Designing a minibinder against Klebsiella CdiI

The target is CdiI, a ribonuclease toxin immunity protein from Klebsiella: MSEYIFEKVDCDNDPEWVVKEFFNSLNLSGNLHFGVERIVDKCGFGIEDTYCHFPDLEGSDPDFYFQGIMFGVWGGEIVVDELTGYKYTLMASEKYCLIHPEEKHKFERLMNKLTYCS

The starting design is a minibinder of 72 residues: RRPPVMIITSDEFARGLRKFRRFPPGSLLIYIPPDGEPPDAEIPDDIELEAVVTVVDENGEEVEVYLFRRKR

Folding the sequences together gives this model.
């Protein structure tokens, strides 16, 4: 059984629970590397009910007139500042590589970029 | 900048399509039917089927992948 990336997520008391569940969802579907790669490149994406969006202040869609990074799961959505979003992305990558050390090489470049950003 | 991309691999295509309408214009939806059947939901006017691509999975089996584009 795969170990959760973020254990015991507290939806009632953790104001950032959506970000933790977002990465848990990505991991459960086998898409953590894909999602981390998209976040590093600042490219939005969705997999089923789990999604991440970046601002588009120059576009015509006001839904994308936010500052930070938007994370969504079934039942929740949050916008966090960029440093917080990159911090969680790095934490998720590190925990995944502890669970799956054979895949660490796939994450090395991505984690280096995330360390520089945070 | 690469446009946003949404991926659906479950049989919940209609629900996924409703979620995709919230993505910005120019976004790509990639649908990989779990049972190999074509999508069976009505496609809204602001979304178009752009291509159907046949790929070979890890087991050597052909899988049809449906590419939809959010218009405007």
């Amino acid at each position: 059984m795969s170990e959760y990336i973020f254990e015991k997520v507290d939806c009632d008391n953790d104001p950032e629970w959506v970000v933790k569940e977002f990465f848990n969802s990505l991991n459960l579907s086998g898409n953590l590397h894909f999602g981390v790669e998209r976040i590093v490149d600042k490219c939005g994406f969705g997999i089923e009910d789990t999604y991440c969006h970046f601002p588009d202040l120059e576009g015509s869609d006001p839904d994308f007139y936010f500052q930070g990074i938007m994370f969504g799961v079934w039942g929740g959505e949050i916008v966090v500042d960029e440093l917080t979003g990159y911090k969680y992305t790095l934490m998720a990558s590190e925990k995944y590589c502890l669970i799956h050390p054979e895949e660490k090489h796939k994450f090395e470049r991505l984690m280096n970029k995330l360390t520089y950003c945070s | 900048r690469r446009p946003p991309v949404m991926i659906i691999t479950s049989d919940e295509f209609a629900r996924g399509l409703r979620k995709f309408r919230r993505f910005p214009p120019g976004s790509l939806l990639i649908y990989i039917p779990p049972d190999g059947e074509p999508p069976d939901a009505e496609i809204p006017d602001d979304i178009e089927l752009e291509a159907v691509v046949t790929v070979v999975d890890e087991n050597g089996e052909e899988v049809e992948v449906y590419l939809f584009r959010r218009k405007r």

The site centres on the target's Gly44 to Asp49, a stretch that includes a short strand. The binder's first strand lies alongside it, with Val5 and Ile7 making backbone hydrogen bonds to target Gly44, Gly46 and Glu48. Nearby, binder Phe23 rests against target Phe45 and His53, and several binder arginines form salt bridges.

Every structure and binding effect here is computed, and none is measured. Each variant mutates the best binder so far, which we call the template, and is compared with it.

Q: Is the Val5Tyr and Met6Ser variant affinity-enhancing, affinity-reducing or neutral?

A: It is predicted to be strongly affinity-reducing. In the template, Val5 pairs with the backbone of target Gly44 and Gly46, while Met6 covers Gly46. The variant cannot be placed reliably on the target, so its contacts are unknown. A bulky ring at position 5, a small polar group at 6, or both may unsettle the strand pairing. We keep the starting design.

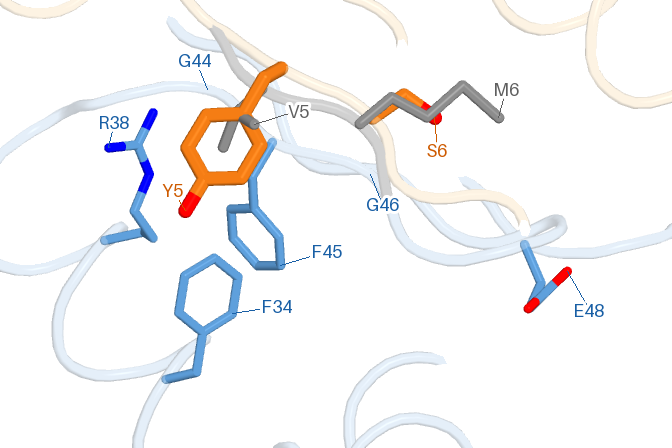
Val5Tyr and Met6Ser near target Arg38, Gly44 and Gly46, with old side chains gray, new ones orange and target residues blue. Here and below, any dashes link polar atoms that lie close in one sampled model; the description keeps to bonds found in a majority of the models.

Q: Do Met6Tyr and Thr9Val compromise binding relative to the template?

A: No, they are a predicted improvement. Where Met6 meets only target Gly46, Tyr6 also reaches Ile47 and Glu48 and hydrogen bonds to the Glu48 backbone. Glycine has no side chain, which plausibly leaves room for a flat ring. In the following binder loop, Val9 keeps a backbone bond to Glu48 but trades threonine's side-chain hydrogen bond for packing. Binder Val5 also gains contact with target Arg38, and binder Ile7 with target Ile47. Both mutations enter the template.

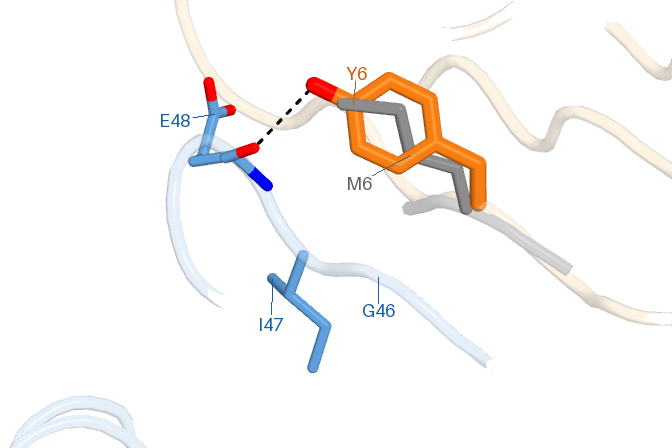
Met6Tyr beside target Gly46, Ile47 and Glu48.

Q: Is Phe23Trp with Val56Leu a neutral change as far as binding goes?

A: No, it is modelled as beneficial. Trp23, in a binder loop, keeps phenylalanine's contacts with target Phe45 and His53 and adds Gly46. Binder Arg22 gains a salt bridge to target Asp63, while binder Tyr6 lets go of target Ile47. Position 56, on the binder's third strand, makes no lasting target contact. A larger ring on an aromatic patch is the likelier explanation, though neither mutation is tested alone. Both are carried forward.

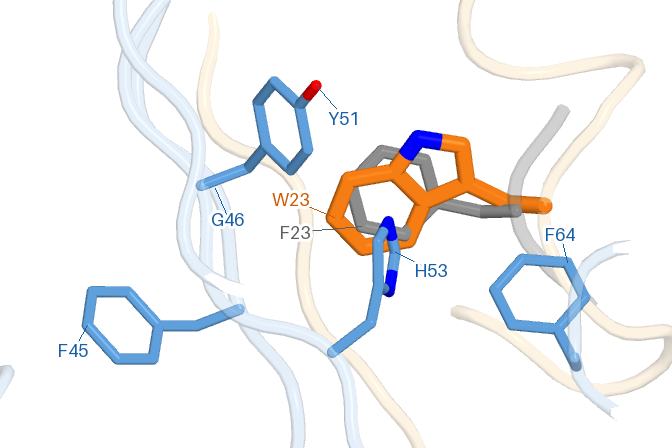
Phe23Trp among target Phe45, Gly46, Tyr51, His53 and Phe64.

Q: Would the Val5Asp and Ser10Tyr variant be a stronger or a weaker candidate?

A: Much weaker, by prediction. Asp5 touches target Gly44 and hydrogen bonds to His53, but loses valine's backbone pairing and its contact with target Arg38. Tyr10 lies against target Ile47 and Glu48 without serine's side-chain hydrogen bond. The binder shifts, and its Arg2 loses a salt bridge to target Asp41. Aspartate, charged and a poor strand former, may be ill suited to this pairing. The template stays.

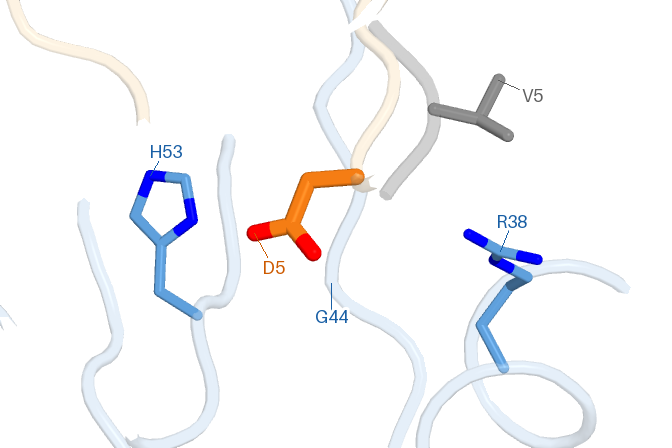
Val5Asp with target Arg38, Gly44 and His53.

Q: Does the Leu49Phe and Val55Ala variant bind less or more avidly than the template?

A: More avidly, in the prediction. Both positions lie on the binder's third strand, and neither engages the target steadily before or after. The contacts do not explain the gain, although a change in the binder's own packing is possible. This variant becomes the template.

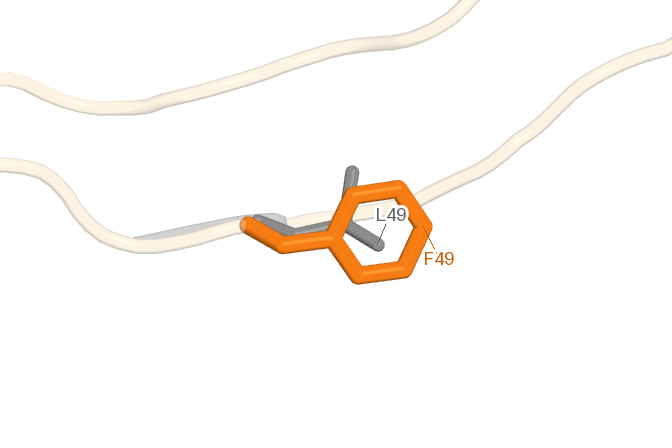
Leu49Phe, with no target residue near enough to be drawn.

Q: How would Arg1Leu and Ile7Leu change the interaction with the target?

A: They are expected to weaken it. Leu7 keeps the backbone pairing and the contact with target Ile47, but loses target Phe34. Binder Val9 also stops packing against target Glu48. Arg1 only grazes target Lys42 and Cys43, and Leu1 has no lasting partner. Isoleucine's particular branching may be what reaches Phe34. Neither mutation is kept.

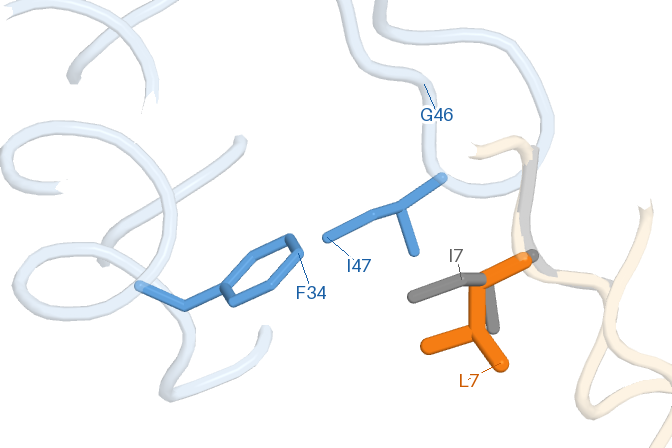
Ile7Leu beside target Phe34, Gly46 and Ile47.

Q: How would you classify Tyr6Met with Trp23Phe: affinity-enhancing, affinity-reducing or neutral?

A: Affinity-reducing, as computed. Both mutations restore starting residues. Met6 still covers target Gly46 but loses tyrosine's packing and hydrogen bond at Glu48. Phe23 meets the same target residues as tryptophan, including Gly46, so that contact does not require the larger ring. The visible loss points toward position 6, without excluding a cost at 23. The template is unchanged.

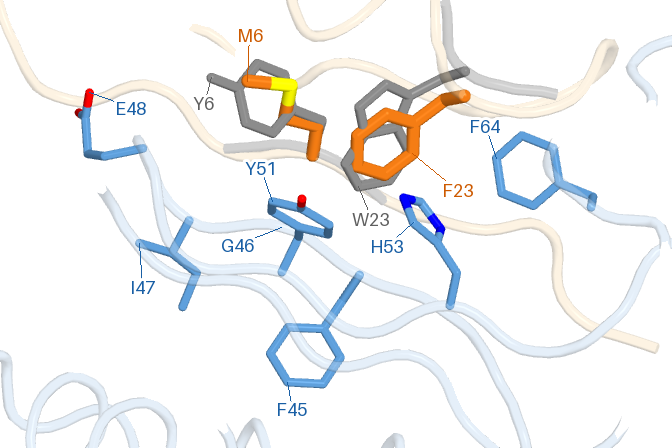
Trp23Phe and Tyr6Met with target Phe45, Gly46, Glu48 and His53.

Q: Do Pro25Val and Lys71Ile compromise binding?

A: No, predicted binding roughly matches the template's. Both sit in binder loops and have no persistent target contact in either form, which fits the lack of effect. With nothing gained, they are left behind.

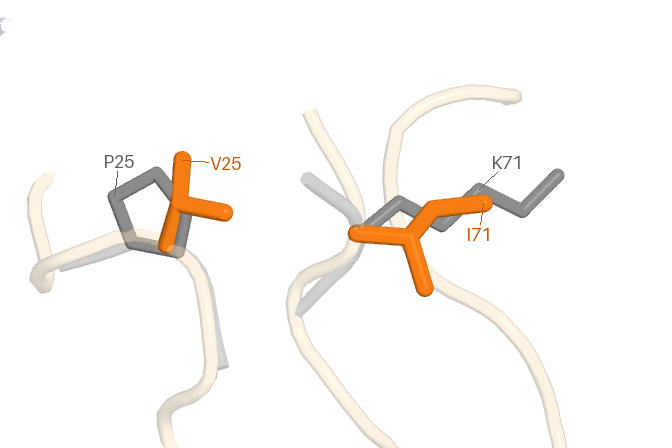
Pro25Val and Lys71Ile, with no target residue within drawing distance.

Q: Is Val9Thr with Arg70Lys a neutral change?

A: Yes, it is modelled as about neutral. Thr9 keeps the backbone bond to target Glu48 and exchanges valine's packing for a hydrogen bond. Position 70, on the binder's fourth strand, makes no lasting contact either way. The similarly shaped valine and threonine seem interchangeable, which suggests that Met6Tyr supplies most of the gain seen earlier alongside Thr9Val. The template stands.

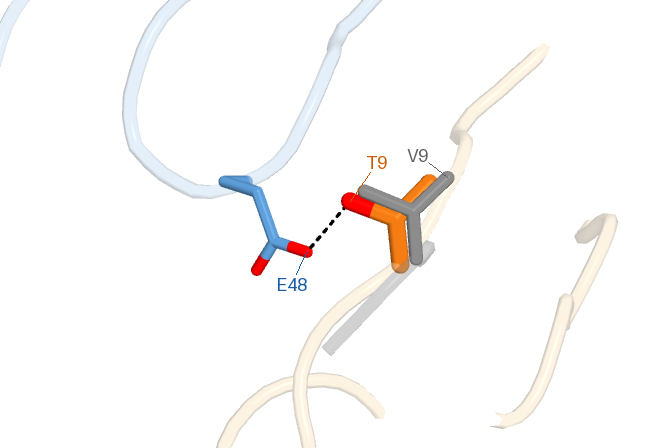
Val9Thr next to target Glu48.

Q: Would Val5Ser with Val9Leu make a stronger or a weaker candidate?

A: Far weaker, the prediction suggests. Ser5 preserves the backbone pairing but hydrogen bonds to target Arg38 where valine packs against it. Leu9 keeps its backbone bond to target Glu48 and loses the packing there. Backbone bonds alone therefore seem insufficient, and valine's nonpolar surface and preference for strands may both matter at position 5. We discard this variant.

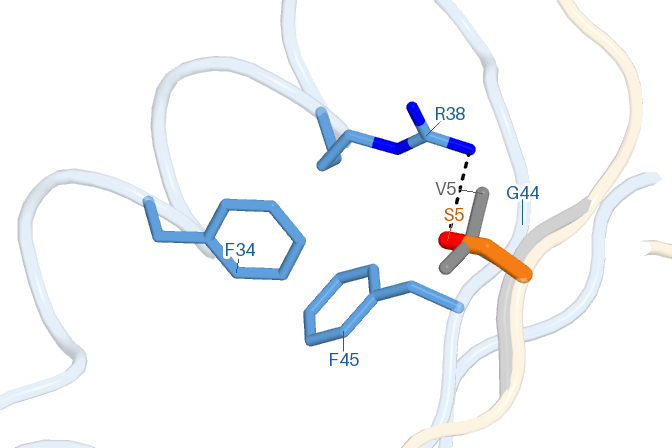
Val5Ser among target Phe34, Arg38, Gly44 and Phe45.

Q: Can you tell whether the Ile7Val and Ser10Asn variant binds less or more avidly?

A: Less avidly, as modelled. Val7 holds the backbone pairing and target Ile47 but, like leucine, misses target Phe34, so length as well as branching may count. Asn10 loses serine's side-chain bond to target Glu48. Binder Asp11 gains a backbone bond to Glu48 but brings like charges together, and binder Arg15 loses its salt bridge to target Asp49. We keep the template.

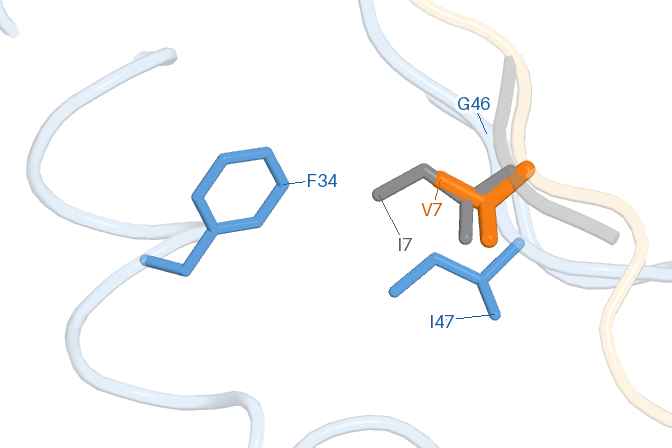
Ile7Val with target Phe34, Gly46 and Ile47.

Q: What would Val5Ala and Trp23Ile do to the interaction?

A: They are predicted to weaken it greatly. Ala5 loses the backbone pairing and only brushes the target. Ile23 gives up target Phe45, Gly46 and His53 for a glancing contact with Phe64. The binder shifts, bringing its Phe20 onto the target strand, while its Tyr6 and Ser10 lose hydrogen bonds to target Glu48. Shrinking both side chains probably removes too much support for the original arrangement. Neither is adopted.

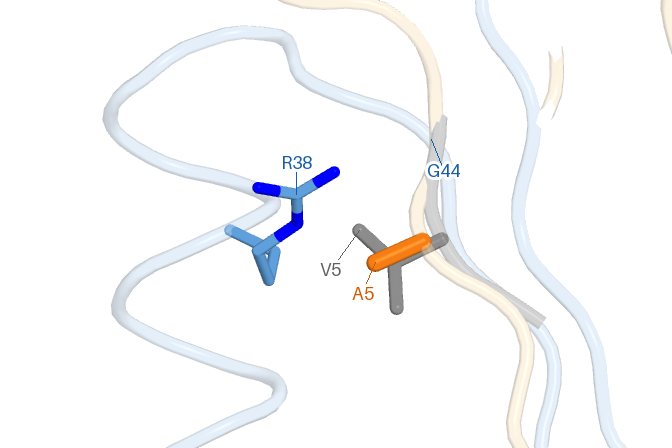
Val5Ala near target Arg38 and Gly44.

Q: Is the Ile8Arg and Pro24Ala variant affinity-enhancing, affinity-reducing or neutral?

A: Sharply affinity-reducing, by prediction, and the contacts do not say why. Ile8, on the binder's first strand, hardly meets target Glu48, whereas Arg8 adds packing, a hydrogen bond and a salt bridge there. Ala24 keeps proline's contact with target Phe64. Perhaps the binder needs isoleucine to support its strand or proline to stiffen its loop. The template remains.

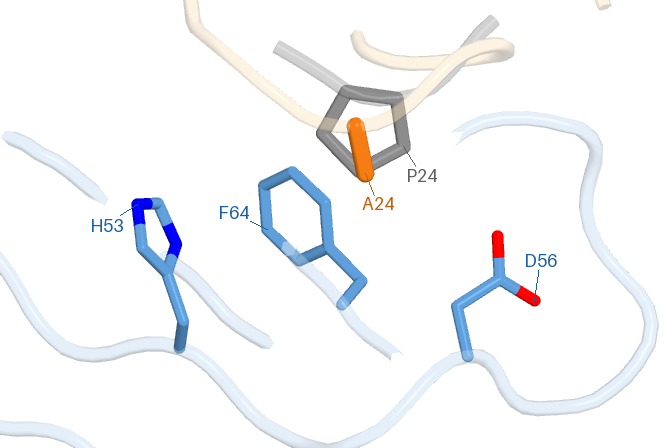
Pro24Ala near target His53, Asp56 and Phe64.

Q: Do Val9Arg and Trp23Phe compromise binding relative to the template?

A: Yes, they compromise predicted binding. Arg9 keeps the backbone bond to target Glu48, but loses valine's packing and forms no salt bridge in return. Phe23 again touches target Phe45, Gly46 and His53, though with a smaller ring than tryptophan's. Either mutation could carry the cost, and both are dropped.

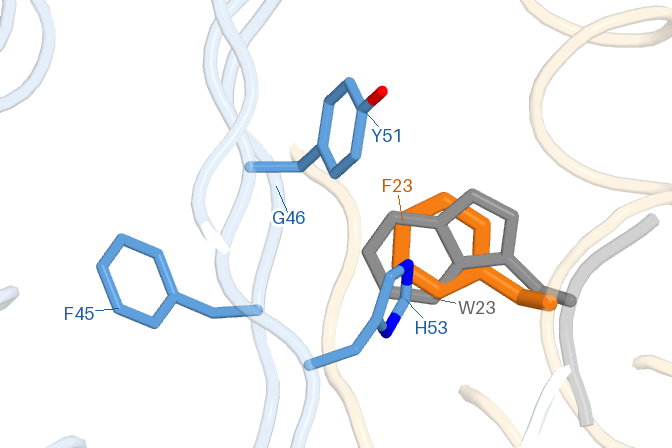
Trp23Phe among target Phe45, Gly46, Tyr51 and His53.

Q: Is Tyr6Leu with Ile8His neutral for binding?

A: No, it is computed to be detrimental. Leu6, like methionine, covers target Gly46 without reaching Glu48. Binder His8 and Lys19 gain polar contacts with Glu48, while binder Val5 moves its packing from target Arg38 to Phe45. The new bonds apparently do not repay the losses, and the template holds.

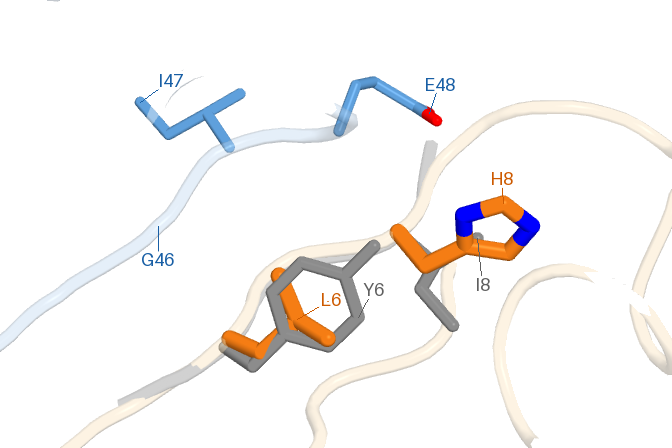
Tyr6Leu and Ile8His along target Gly46, Ile47 and Glu48.

Q: Would the Arg2Lys and Tyr6Leu variant be a stronger or a weaker candidate?

A: Weaker, in the model. Lys2, near the binder's amino terminus, keeps the salt bridge to target Asp41, remains close to the like-charged Arg38 and adds contact with Cys43. Leu6 again loses the packing and hydrogen bond at target Glu48, making the missing tyrosine the likelier cause. Neither mutation is retained.

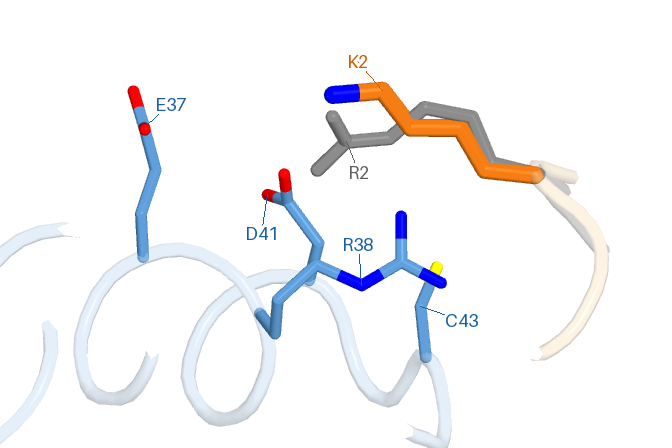
Arg2Lys near target Glu37, Arg38, Asp41 and Cys43.

The best design overall carries Met6Tyr, Thr9Val, Phe23Trp, Leu49Phe, Val55Ala and Val56Leu. It is predicted to bind far better than the start, with a confidently modelled interface. Its sequence is: RRPPVYIIVSDEFARGLRKFRRWPPGSLLIYIPPDGEPPDAEIPDDIEFEAVVTALDENGEEVEVYLFRRKR

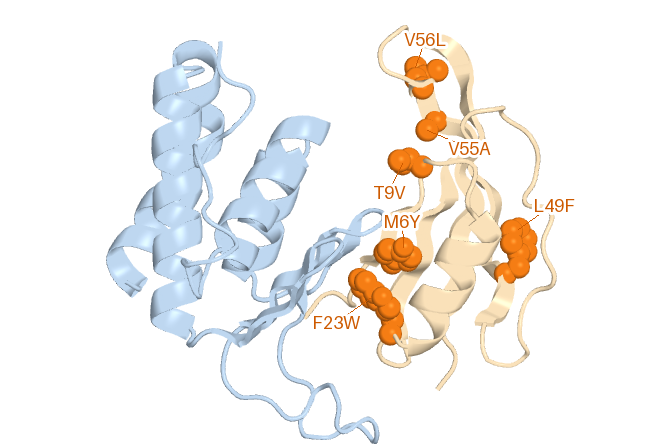
The final complex, with the target pale blue, the binder pale orange and side chains that differ from the start as orange spheres.

What, then, does this target want? The predictions favor a binder strand paired with the backbone of target Gly44, Gly46 and Glu48. On that strand they favor valine at 5 against target Arg38, tyrosine at 6 reaching across target Gly46 to Glu48, and isoleucine at 7 touching target Phe34 and Ile47. Valine or threonine at binder position 9 and serine at 10 hold target Glu48. A large aromatic at 23, preferably tryptophan, covers target Phe45 and His53, with binder Pro24 against target Phe64. Around these, positive side chains at binder positions 2, 15, 19 and 22 meet target Asp41, Asp49 and Asp63.

Because the mutations come in pairs, each single preference is an inference. With that caution, the predictions argue most consistently against replacing binder Val5, whether with a smaller, polar, charged or bulky aromatic residue. They also disfavor nonaromatic residues at 6, even close relatives of isoleucine at 7, longer side chains at 9 and smaller ones at 23. Added polar contacts from position 8 do not rescue the variants that carry them, so the favored course is to preserve the strand pairing and the close packing around it.